# Substitutions in an antibody against a mycobacterial haemophore

The surface covered by the binder was a mostly helical face of a haemophore haem-binding domain-containing protein from Mycobacteroides abscessus, with hydrophobic side chains lying among polar and acidic ones. The binder was an antibody Fv, comprising heavy and light variable domains. All structures and binding effects here were computed, and would need confirming by experiment.

Target: MQATNSALGIYFDKYPEANAVITDAYLQPESVGASNIRAYFAAHPQQDRELKDIMAPLDDKKRECRTV

Starting design: VH: DVQLVESGGGLVQPGGSLRLSCTVSGISVNDYSTTWVRQAPGKGLEYIGYISTSGSTYYADSVKGRFTISKDTSKNTVYLQMNSLRAEDTAVYYCARGSLVAPDSGLWGQGTLVTVSS VL: DIQMTQSPSTLSASVGDRVTITCQSSQNILLGIFLSWYQQKPGKAPKLLIYWASRLQSGVPSRFSGSGSGTEFTLTISSLQPDDFATYYCAGMASFSPPTFGQGTKLEIK

Modelled complex:
């Protein structure tokens, strides 16, 4: 969590538009917000990959625990 | 270089209307979102509403249907139109850049006082 | 909408003390980081201290720090200075909920 939070801060320093898009989207109705987020990351595949990489350690840890 | 200045506050009777202005210098109102926040005398901060770079708006339940946020690009100004004012709307009104939860939210105006009283 | 609850509501402390203010949200904060801390002195606009839960705003003294995740966040002042007597607010955003301020913590000289 703390390491993920630090990486997210670096990510949003690098991509301030992604920060704005996410905060704007989460003020809209859920379907509109979800659509806006999808559209942004479809147009910015590198930003999408980098965000997914930041979030992946939590997913890997969950899978590892589940399979043990 | 970047400044926000609120104006338009004053004394108004219950049921009346008032328009506040947030004049922005150093950046375009289309490059950043703008948030309105108020503070009743002796009370805490209250989120009022928001206008995005694309012009989408959001309003807190306490003001929805009575307050409208808009912008005028030619004057580089964000407006808060307040209608059907109540005594409970008495507060200092601030405009702030950004979402309140990001680094650009370090930029606030000085505030303008609105008093709603008979 | 989320509720943000700060504790304590009032805190008396001396110069040099370490102080901690907590903020509890009724829902998980968006991505775990969309929470800010503000300082406000009478007659002034709020001043941003901490954003993204733990990032220090430019020009803010390093004695201020933020931490936390999920629903519980803290602001710490490691060695209280005379300039730090003020009211402190957290502001947090959850999914599909606007940024909401805590009720404030007034930090007073003992």
């Amino acid at each position: 969590m703390q390491a993920t939070n630090s990486a997210l801060g670096i990510y949003f320093d690098k991509y301030p538009e992604a920060n704005a898009v996410i905060t704007d989207a989460y003020l809209q109705p859920e379907s509109v917000g979800a659509s806006n987020i999808r559209a942004y990351f479809a147009a910015h595949p590198q930003q999408d990959r980098e965000l997914k990489d930041i979030m992946a350690p939590l997913d890997d840890k969950k899978r590892e625990c589940r399979t043990v | 270089d970047v400044q926000l200045v609120e104006s338009g506050g004053g004394l108004v009777q219950p049921g009346g209307s008032l328009r506040l202005s947030c004049t922005v210098s150093g950046i375009s109102v289309n490059d950043y979102s703008t948030t309105w926040v108020r503070q009743a005398p002796g009370k805490g901060l209250e989120y009022i509403g928001y206008i995005s770079t694309s012009g989408s708006t959001y309003y807190a339940d306490s003001v929805k249907g009575r307050f409208t946020i808009s912008k005028d690009t030619s004057k580089n100004t964000v407006y808060l139109q307040m209608n059907s004012l109540r005594a409970e709307d008495t507060a200092v009104y601030y405009c702030a850049r950004g979402s309140l939860v990001a680094p650009d939210s370090g930029l606030w105006g000085q505030g303008t006082l609105v008093t709603v009283s008979s | 909408d989320i509720q943000m609850t700060q504790s304590p509501s009032t805190l008396s402390a001396s110069v040099g003390d370490r102080v901690t203010i907590t903020c509890q949200s009724s829902q998980n904060i968006l991505l775990g980081i969309f929470l800010s801390w503000y300082q406000q002195k009478p007659g002034k606009a709020p001043k941003l201290l901490i954003y993204w839960a733990s990032r220090l705003q430019s020009g803010v003294p390093s004695r201020f720090s933020g931490s936390g995740s999920g629903t519980e966040f803290t602001l710490t002042i490691s060695s209280l200075q005379p300039d730090d007597f003020a009211t402190y607010y957290c502001a947090g955003m959850a999914s599909f909920s606007p940024p909401t301020f805590g009720q404030g913590t007034k930090l007073e000289i003992k």

Numbering runs sequentially along each chain. Binder residues are marked heavy or light; all others belong to the target. Initially, the light chain covered target Phe12, Ile22 and Tyr26, while the heavy chain met Asp24 and Leu27. Each trial modified the best design so far, called the template, and was compared with it.

## Trial 1: heavy p.Pro103Arg

Heavy Pro103, in CDR-H3, had no lasting contact with the target. Next to the template, the p.Pro103Arg variant was predicted to bind better. The arginine formed a salt bridge with target Asp13, so the gain probably came from placing a long, positive side chain within reach of a carboxylate. This variant became the template.

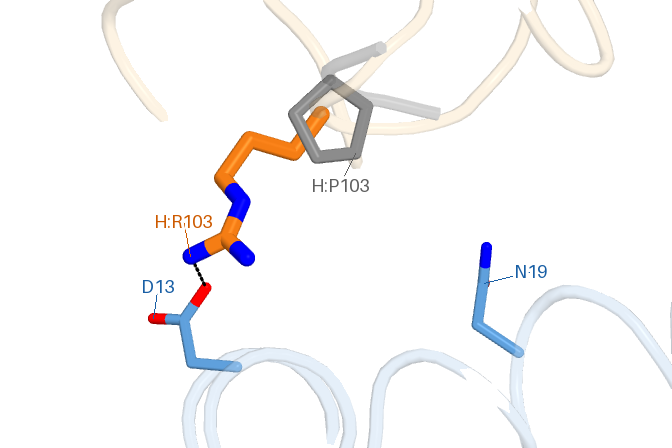
Heavy p.Pro103Arg near target Asp13 and Asn19, with the old side chain gray, the new one orange and target residues blue. In every panel, a dashed line is a polar contact in that particular model; the text follows the consensus of the predictions, so the two can differ.

## Trial 2: light p.Ser95Thr

Light Ser95, in CDR-L3, rested against target Tyr26. With p.Ser95Thr, predicted affinity held about steady. Threonine kept the same contact, and its extra methyl group apparently added little. The template was retained.

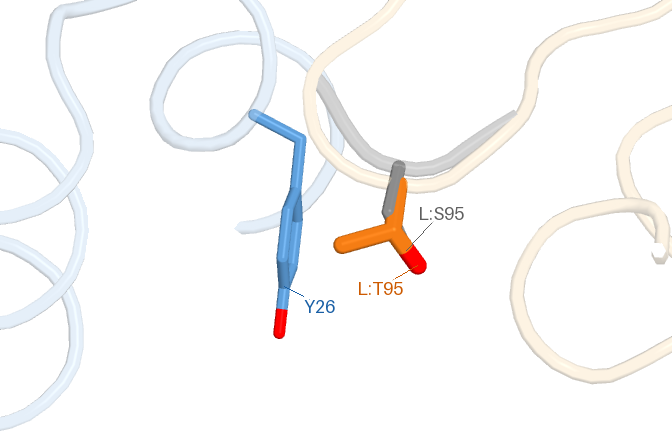
Light p.Ser95Thr beside target Tyr26.

## Trial 3: light p.Ile33Tyr and p.Trp52Asn

Light Ile33, in CDR-L1, touched target Asn5, Leu8 and Phe12. Light Trp52, in CDR-L2, covered Gly9, Phe12, Asp13 and Asn19, hydrogen-bonding to the last. Introducing both substitutions lowered predicted binding sharply.

The tyrosine hydrogen-bonded to the backbone of target Leu8 and Gly9, but the asparagine only grazed Asn19. Losing the broad indole surface plausibly outweighed the new bonds, although neither substitution was tested alone. Both were discarded.

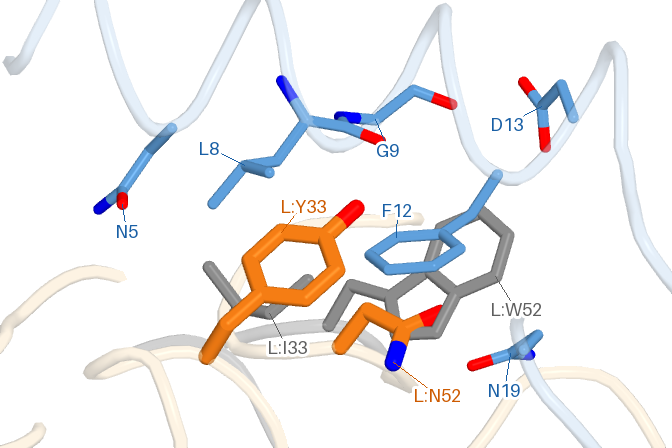
Light p.Ile33Tyr and p.Trp52Asn with target Leu8, Gly9, Phe12 and Asn19.

## Trial 4: light p.Leu30Ile and p.Leu31Phe

In CDR-L1, light Leu30 lay against target Tyr26 and light Leu31 against Phe12. Of the template and this double variant, the better predicted binder was the variant.

The isoleucine stayed on Tyr26, while the phenylalanine reached target Leu8, Phe12, Ile22, Leu51 and Met55. Light Ser97 also gained a backbone hydrogen bond with Tyr26. Fuller occupation of a hydrophobic patch seemed the likeliest explanation, though the substitutions were not separated. Both were carried forward.

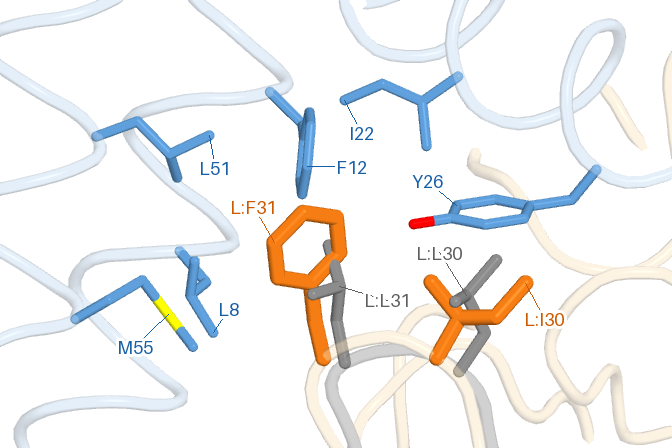
Light p.Leu31Phe and p.Leu30Ile with target Leu8, Phe12, Ile22, Tyr26, Leu51 and Met55.

## Trial 5: light p.Phe34Trp

Light Phe34, in CDR-L1, contacted target Phe12 and Ile22. Compared with the template, the p.Phe34Trp variant bound worse in the prediction. Tryptophan additionally reached Asn19 and Thr23, but light Ile33 lost Phe12 and light Trp52 lost Asn19. In this setting, the larger ring may have displaced its neighbours. The template stood.

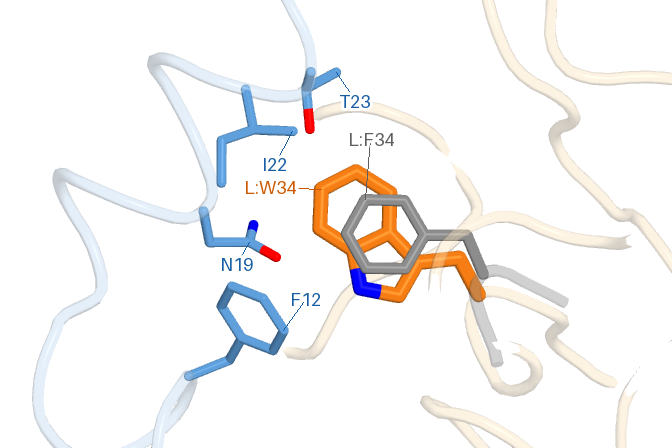
Light p.Phe34Trp with target Phe12, Asn19, Ile22 and Thr23.

## Trial 6: heavy p.Ser99Thr

Heavy Ser99, in CDR-H3, sat against target Thr23. When it was modified by p.Ser99Thr, computed affinity fell. Threonine touched the same residue, so the contacts offered no explanation; a branched side chain may have fitted less comfortably. Serine was kept.

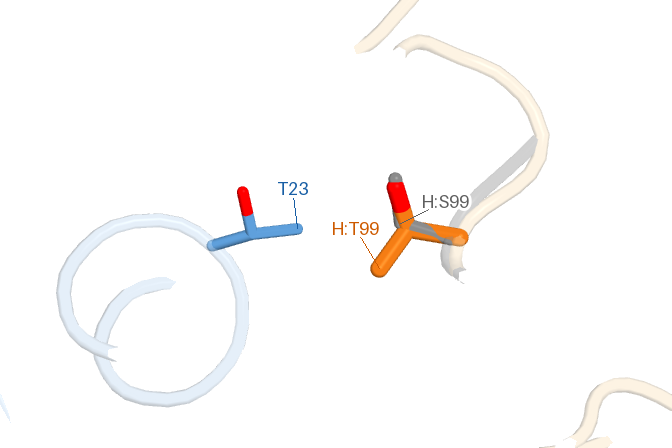
Heavy p.Ser99Thr beside target Thr23.

## Trial 7: light p.Pro98Phe

Light Pro98, in CDR-L3, only brushed target Leu27. Introducing p.Pro98Phe greatly reduced predicted binding. Phenylalanine made equally marginal contact, while light Pro99 now met Leu27. Because proline restricts the backbone, its removal may have disturbed the loop, though the contacts did not establish this. The substitution was dropped.

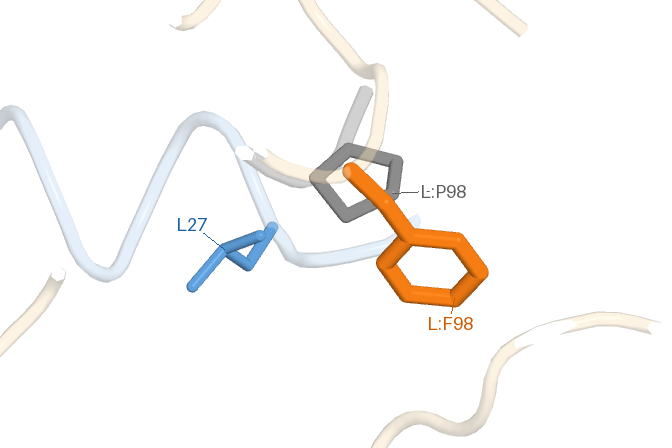
Light p.Pro98Phe near target Leu27.

## Trial 8: heavy p.Ala102Ser and light p.Arg55Tyr

Heavy Ala102, in CDR-H3, grazed target Asn19. Light Arg55, in CDR-L2, lay against Gly9 and formed a salt bridge with Asp13. Between template and variant, the prediction favored the template.

The serine remained peripheral. The tyrosine kept Gly9 and hydrogen-bonded to the backbone of target Ser6 and Ile10, but the salt bridge disappeared. That lost charge pairing may have contributed, although the serine's effect was unknown. Neither substitution was kept.

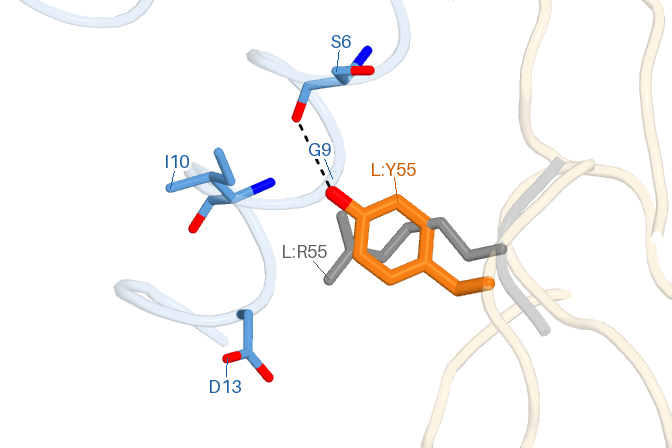
Light p.Arg55Tyr with target Ser6, Gly9, Ile10 and Asp13.

## Trial 9: heavy p.Tyr58Arg and p.Ser99Val

Heavy Tyr58, in CDR-H2, leaned on target Leu27, and heavy Ser99 on Thr23. Beside the template, the double variant was modelled to bind far worse.

Arginine hydrogen-bonded to the backbone of target Leu27 and Gln28, and valine touched Thr23 and Leu27, while light Trp52 lost Asn19. Valine branches like the threonine tried earlier, and arginine put a charge beside a hydrophobic residue, so either could have been costly despite the added contacts. The template was unchanged.

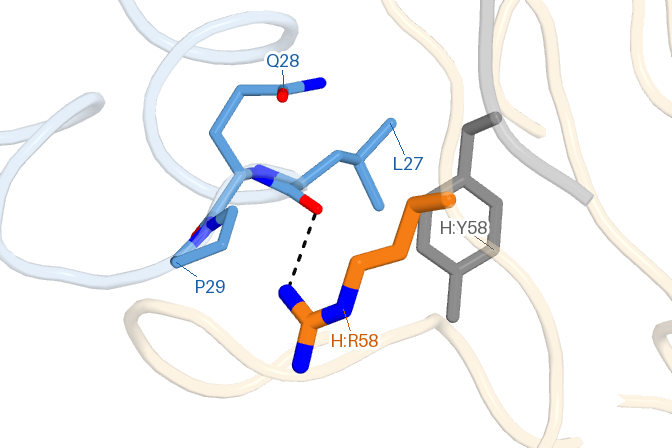
Heavy p.Tyr58Arg with target Leu27, Gln28 and Pro29.

## Trial 10: heavy p.Tyr58Lys

Heavy Tyr58, the neighbour of target Leu27, was next replaced alone. With p.Tyr58Lys, predicted affinity fell steeply. Lysine still touched Leu27, but heavy Tyr50 lost its hydrogen bond and packing with Asp24, and light Ser97 lost its bond to Tyr26. Together with the arginine trial, this suggested that a long, positive side chain suited the position poorly. Lysine was rejected.

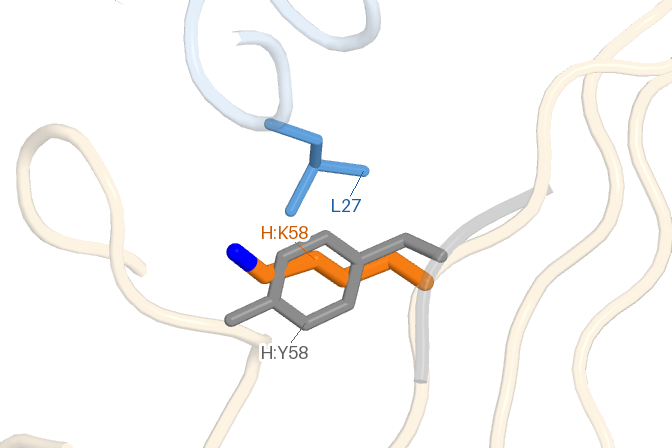
Heavy p.Tyr58Lys beside target Leu27.

## Trial 11: heavy p.Arg103Thr

Heavy Arg103 formed a salt bridge with target Asp13. Introducing p.Arg103Thr markedly lowered computed binding. Threonine, like the original proline, made no persistent contact, and a new hydrogen bond from light Tyr51 to Asp13 apparently could not compensate. The single substitutions at this position thus both pointed to the value of the salt bridge. Arginine stayed.

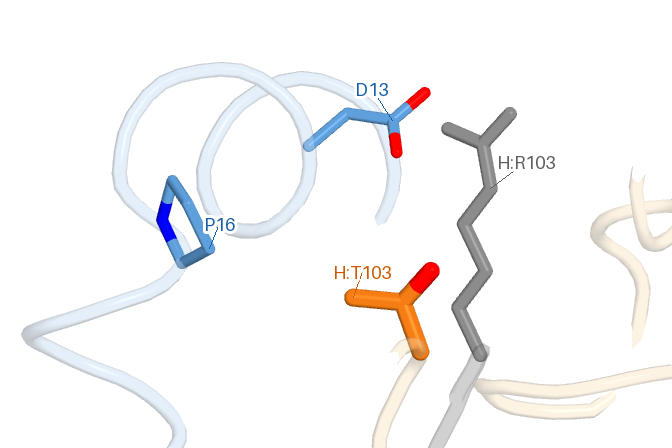
Heavy p.Arg103Thr near target Asp13 and Pro16.

## Trial 12: heavy p.Ala102Ser, light p.Ile30Leu and light p.Met93Ala

Heavy Ala102 skimmed target Asn19, light Ile30 touched Tyr26, and light Met93, in CDR-L3, spanned Thr23, Tyr26 and Leu27. Of the two designs, the stronger predicted binder was the template, by a wide margin.

The serine stayed peripheral and the leucine kept Tyr26, but the alanine scarcely reached Leu27. Light Phe31 also lost Leu8. Shortening methionine probably left a hydrophobic gap, though its share of the loss was not isolated. All three substitutions were discarded.

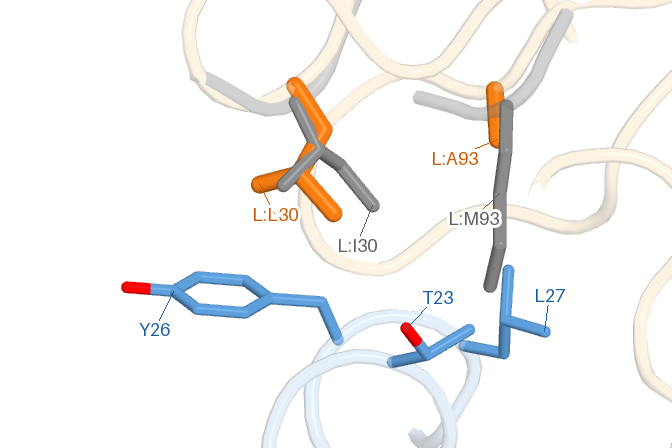
Light p.Met93Ala and p.Ile30Leu with target Thr23, Tyr26 and Leu27.

## Trial 13: heavy p.Ser52Asp

Heavy Ser52, in CDR-H2, was in faint contact with target Asp24. The p.Ser52Asp variant was predicted to bind far worse than the template. Its new carboxylate lay close to that of Asp24, making repulsion the likely cause. Even a marginal position could therefore matter. Serine was retained.

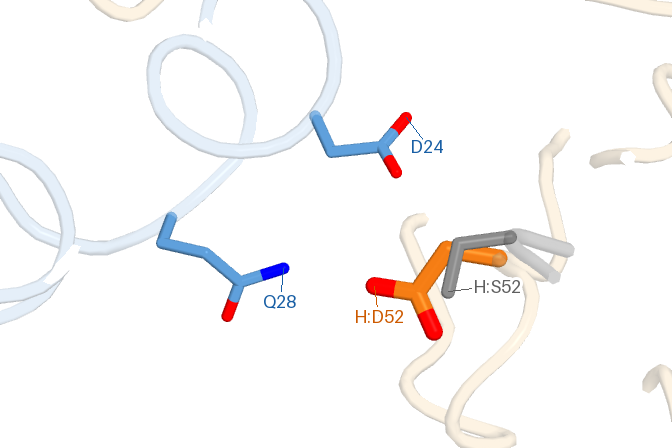
Heavy p.Ser52Asp near target Asp24 and Gln28.

## Trial 14: heavy p.Ser56Phe, heavy p.Ala102Leu and light p.Phe96Lys

Heavy Ser56, in CDR-H2, grazed target Gln28, as heavy Ala102 did Asn19. Light Phe96, in CDR-L3, rested on Tyr26 and Glu30 and shared a backbone hydrogen bond with Tyr26. With all three replaced, modelled affinity dropped sharply.

The new phenylalanine met Leu27 and Gln28, while the leucine found no stable partner. Lysine preserved the backbone bond but lost the ring's packing, and light Met93 also lost Tyr26. Reduced coverage of Tyr26 was one plausible cause. None of the substitutions was kept.

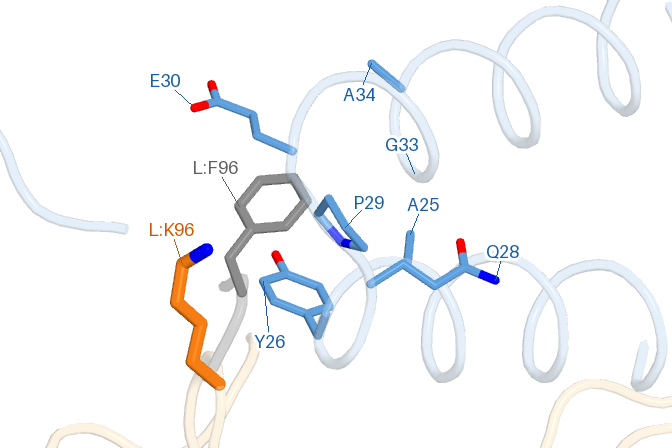
Light p.Phe96Lys with target Tyr26, Pro29 and Glu30.

## Trial 15: heavy p.Tyr58Ser, heavy p.Val101Phe and light p.Phe34Trp

Heavy Tyr58 contacted target Leu27, heavy Val101 in CDR-H3 had no regular target partner, and light Phe34 touched Phe12 and Ile22. Introducing the three substitutions raised predicted binding.

The small, neutral serine kept Leu27, and heavy Phe101 remained out of steady contact. Tryptophan touched Phe12, Asn19 and Ile22 and now hydrogen-bonded to Thr23. Light Tyr51 gained a hydrogen bond to Asp13, although heavy Tyr50 lost its bond to Asp24. Since tryptophan alone had been unfavorable, its companions may have helped it settle or contributed independently. All three entered the template.

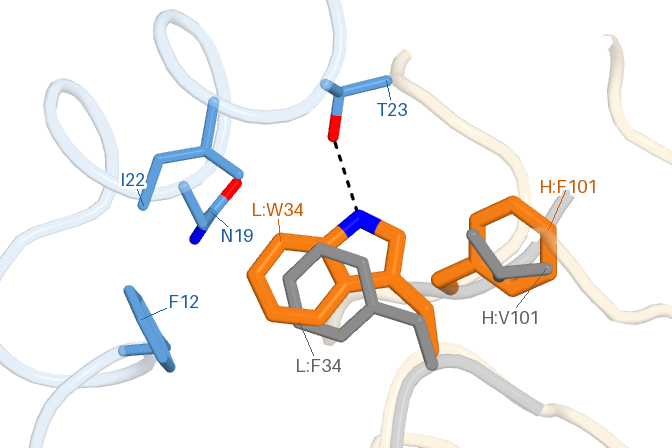
Light p.Phe34Trp and heavy p.Val101Phe with target Phe12, Asn19, Ile22 and Thr23.

## Trial 16: heavy p.Ala102Val and light p.Arg55Lys

Heavy Ala102 lay at the edge of target Asn19, while light Arg55 touched Gly9 and paired with Asp13. Of template and variant, the template was the far better predicted binder.

Valine pressed against Asn19, lysine preserved both the Gly9 contact and the salt bridge, and heavy Tyr50 lost Thr23. These modest changes did not explain so large a loss. Arginine's particular geometry or alanine's small size may have mattered. Both were retained.

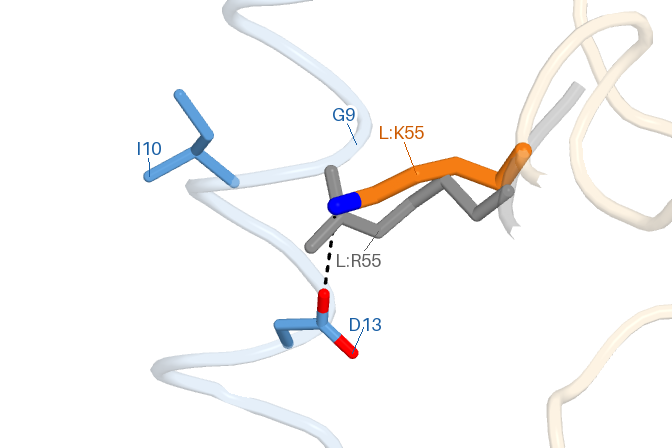
Light p.Arg55Lys with target Gly9, Ile10 and Asp13.

## Trial 17: heavy p.Tyr50Lys, light p.Trp34Met and light p.Ser95Ile

Heavy Tyr50, in CDR-H2, covered target Thr23, Asp24 and Leu27. Light Trp34 touched Phe12, Asn19 and Ile22 and hydrogen-bonded to Thr23, while light Ser95 met Tyr26. Against the template, this variant was predicted to bind far worse.

The complex could not be modelled reliably, so no new contacts could be assigned. Removing large aromatic rings from both chains may have undermined the fit. The template was kept.

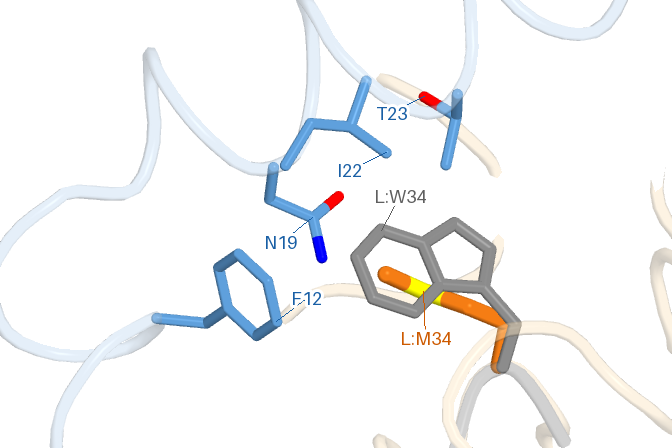
Light p.Trp34Met with target Phe12, Asn19, Ile22 and Thr23.

## The final design

The best design came from trial 15. It carried heavy p.Tyr58Ser, p.Val101Phe and p.Pro103Arg with light p.Leu30Ile, p.Leu31Phe and p.Phe34Trp. It was predicted to bind far better than the starting design, and its interface was modelled with confidence.

Final design: VH: DVQLVESGGGLVQPGGSLRLSCTVSGISVNDYSTTWVRQAPGKGLEYIGYISTSGSTSYADSVKGRFTISKDTSKNTVYLQMNSLRAEDTAVYYCARGSLFARDSGLWGQGTLVTVSS VL: DIQMTQSPSTLSASVGDRVTITCQSSQNIIFGIWLSWYQQKPGKAPKLLIYWASRLQSGVPSRFSGSGSGTEFTLTISSLQPDDFATYYCAGMASFSPPTFGQGTKLEIK

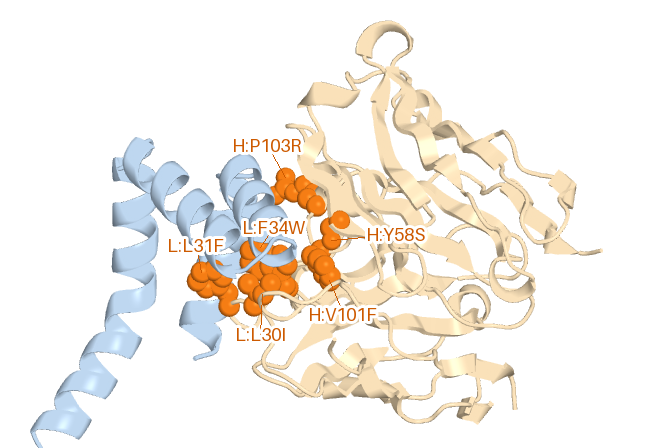
The whole final complex, with the target pale blue, the binder pale orange and side chains differing from the start as orange spheres.

## What the predictions favored

Around target Phe12, the predictions favored large hydrophobic side chains: light Phe31 reaching toward Leu8 and Leu51, alongside light Ile33 and Trp52. Light Trp34 was favored only with accompanying substitutions. At target Asp13 they favored arginine, most clearly at heavy 103 and more tentatively at light 55.

Along target Thr23, Tyr26 and Leu27, the favored designs kept the hydrophobic cover of heavy Tyr50 and light Met93 and Phe96, though these were only replaced in combinations. They also kept light Pro98 and a small serine at heavy 99, while light 95 accepted serine or threonine.

The predictions argued against an acid at heavy 52, facing target Asp24, and long positive side chains at heavy 58, beside Leu27. They also discouraged trading broad packing or a salt bridge for extra hydrogen bonds to the target's backbone.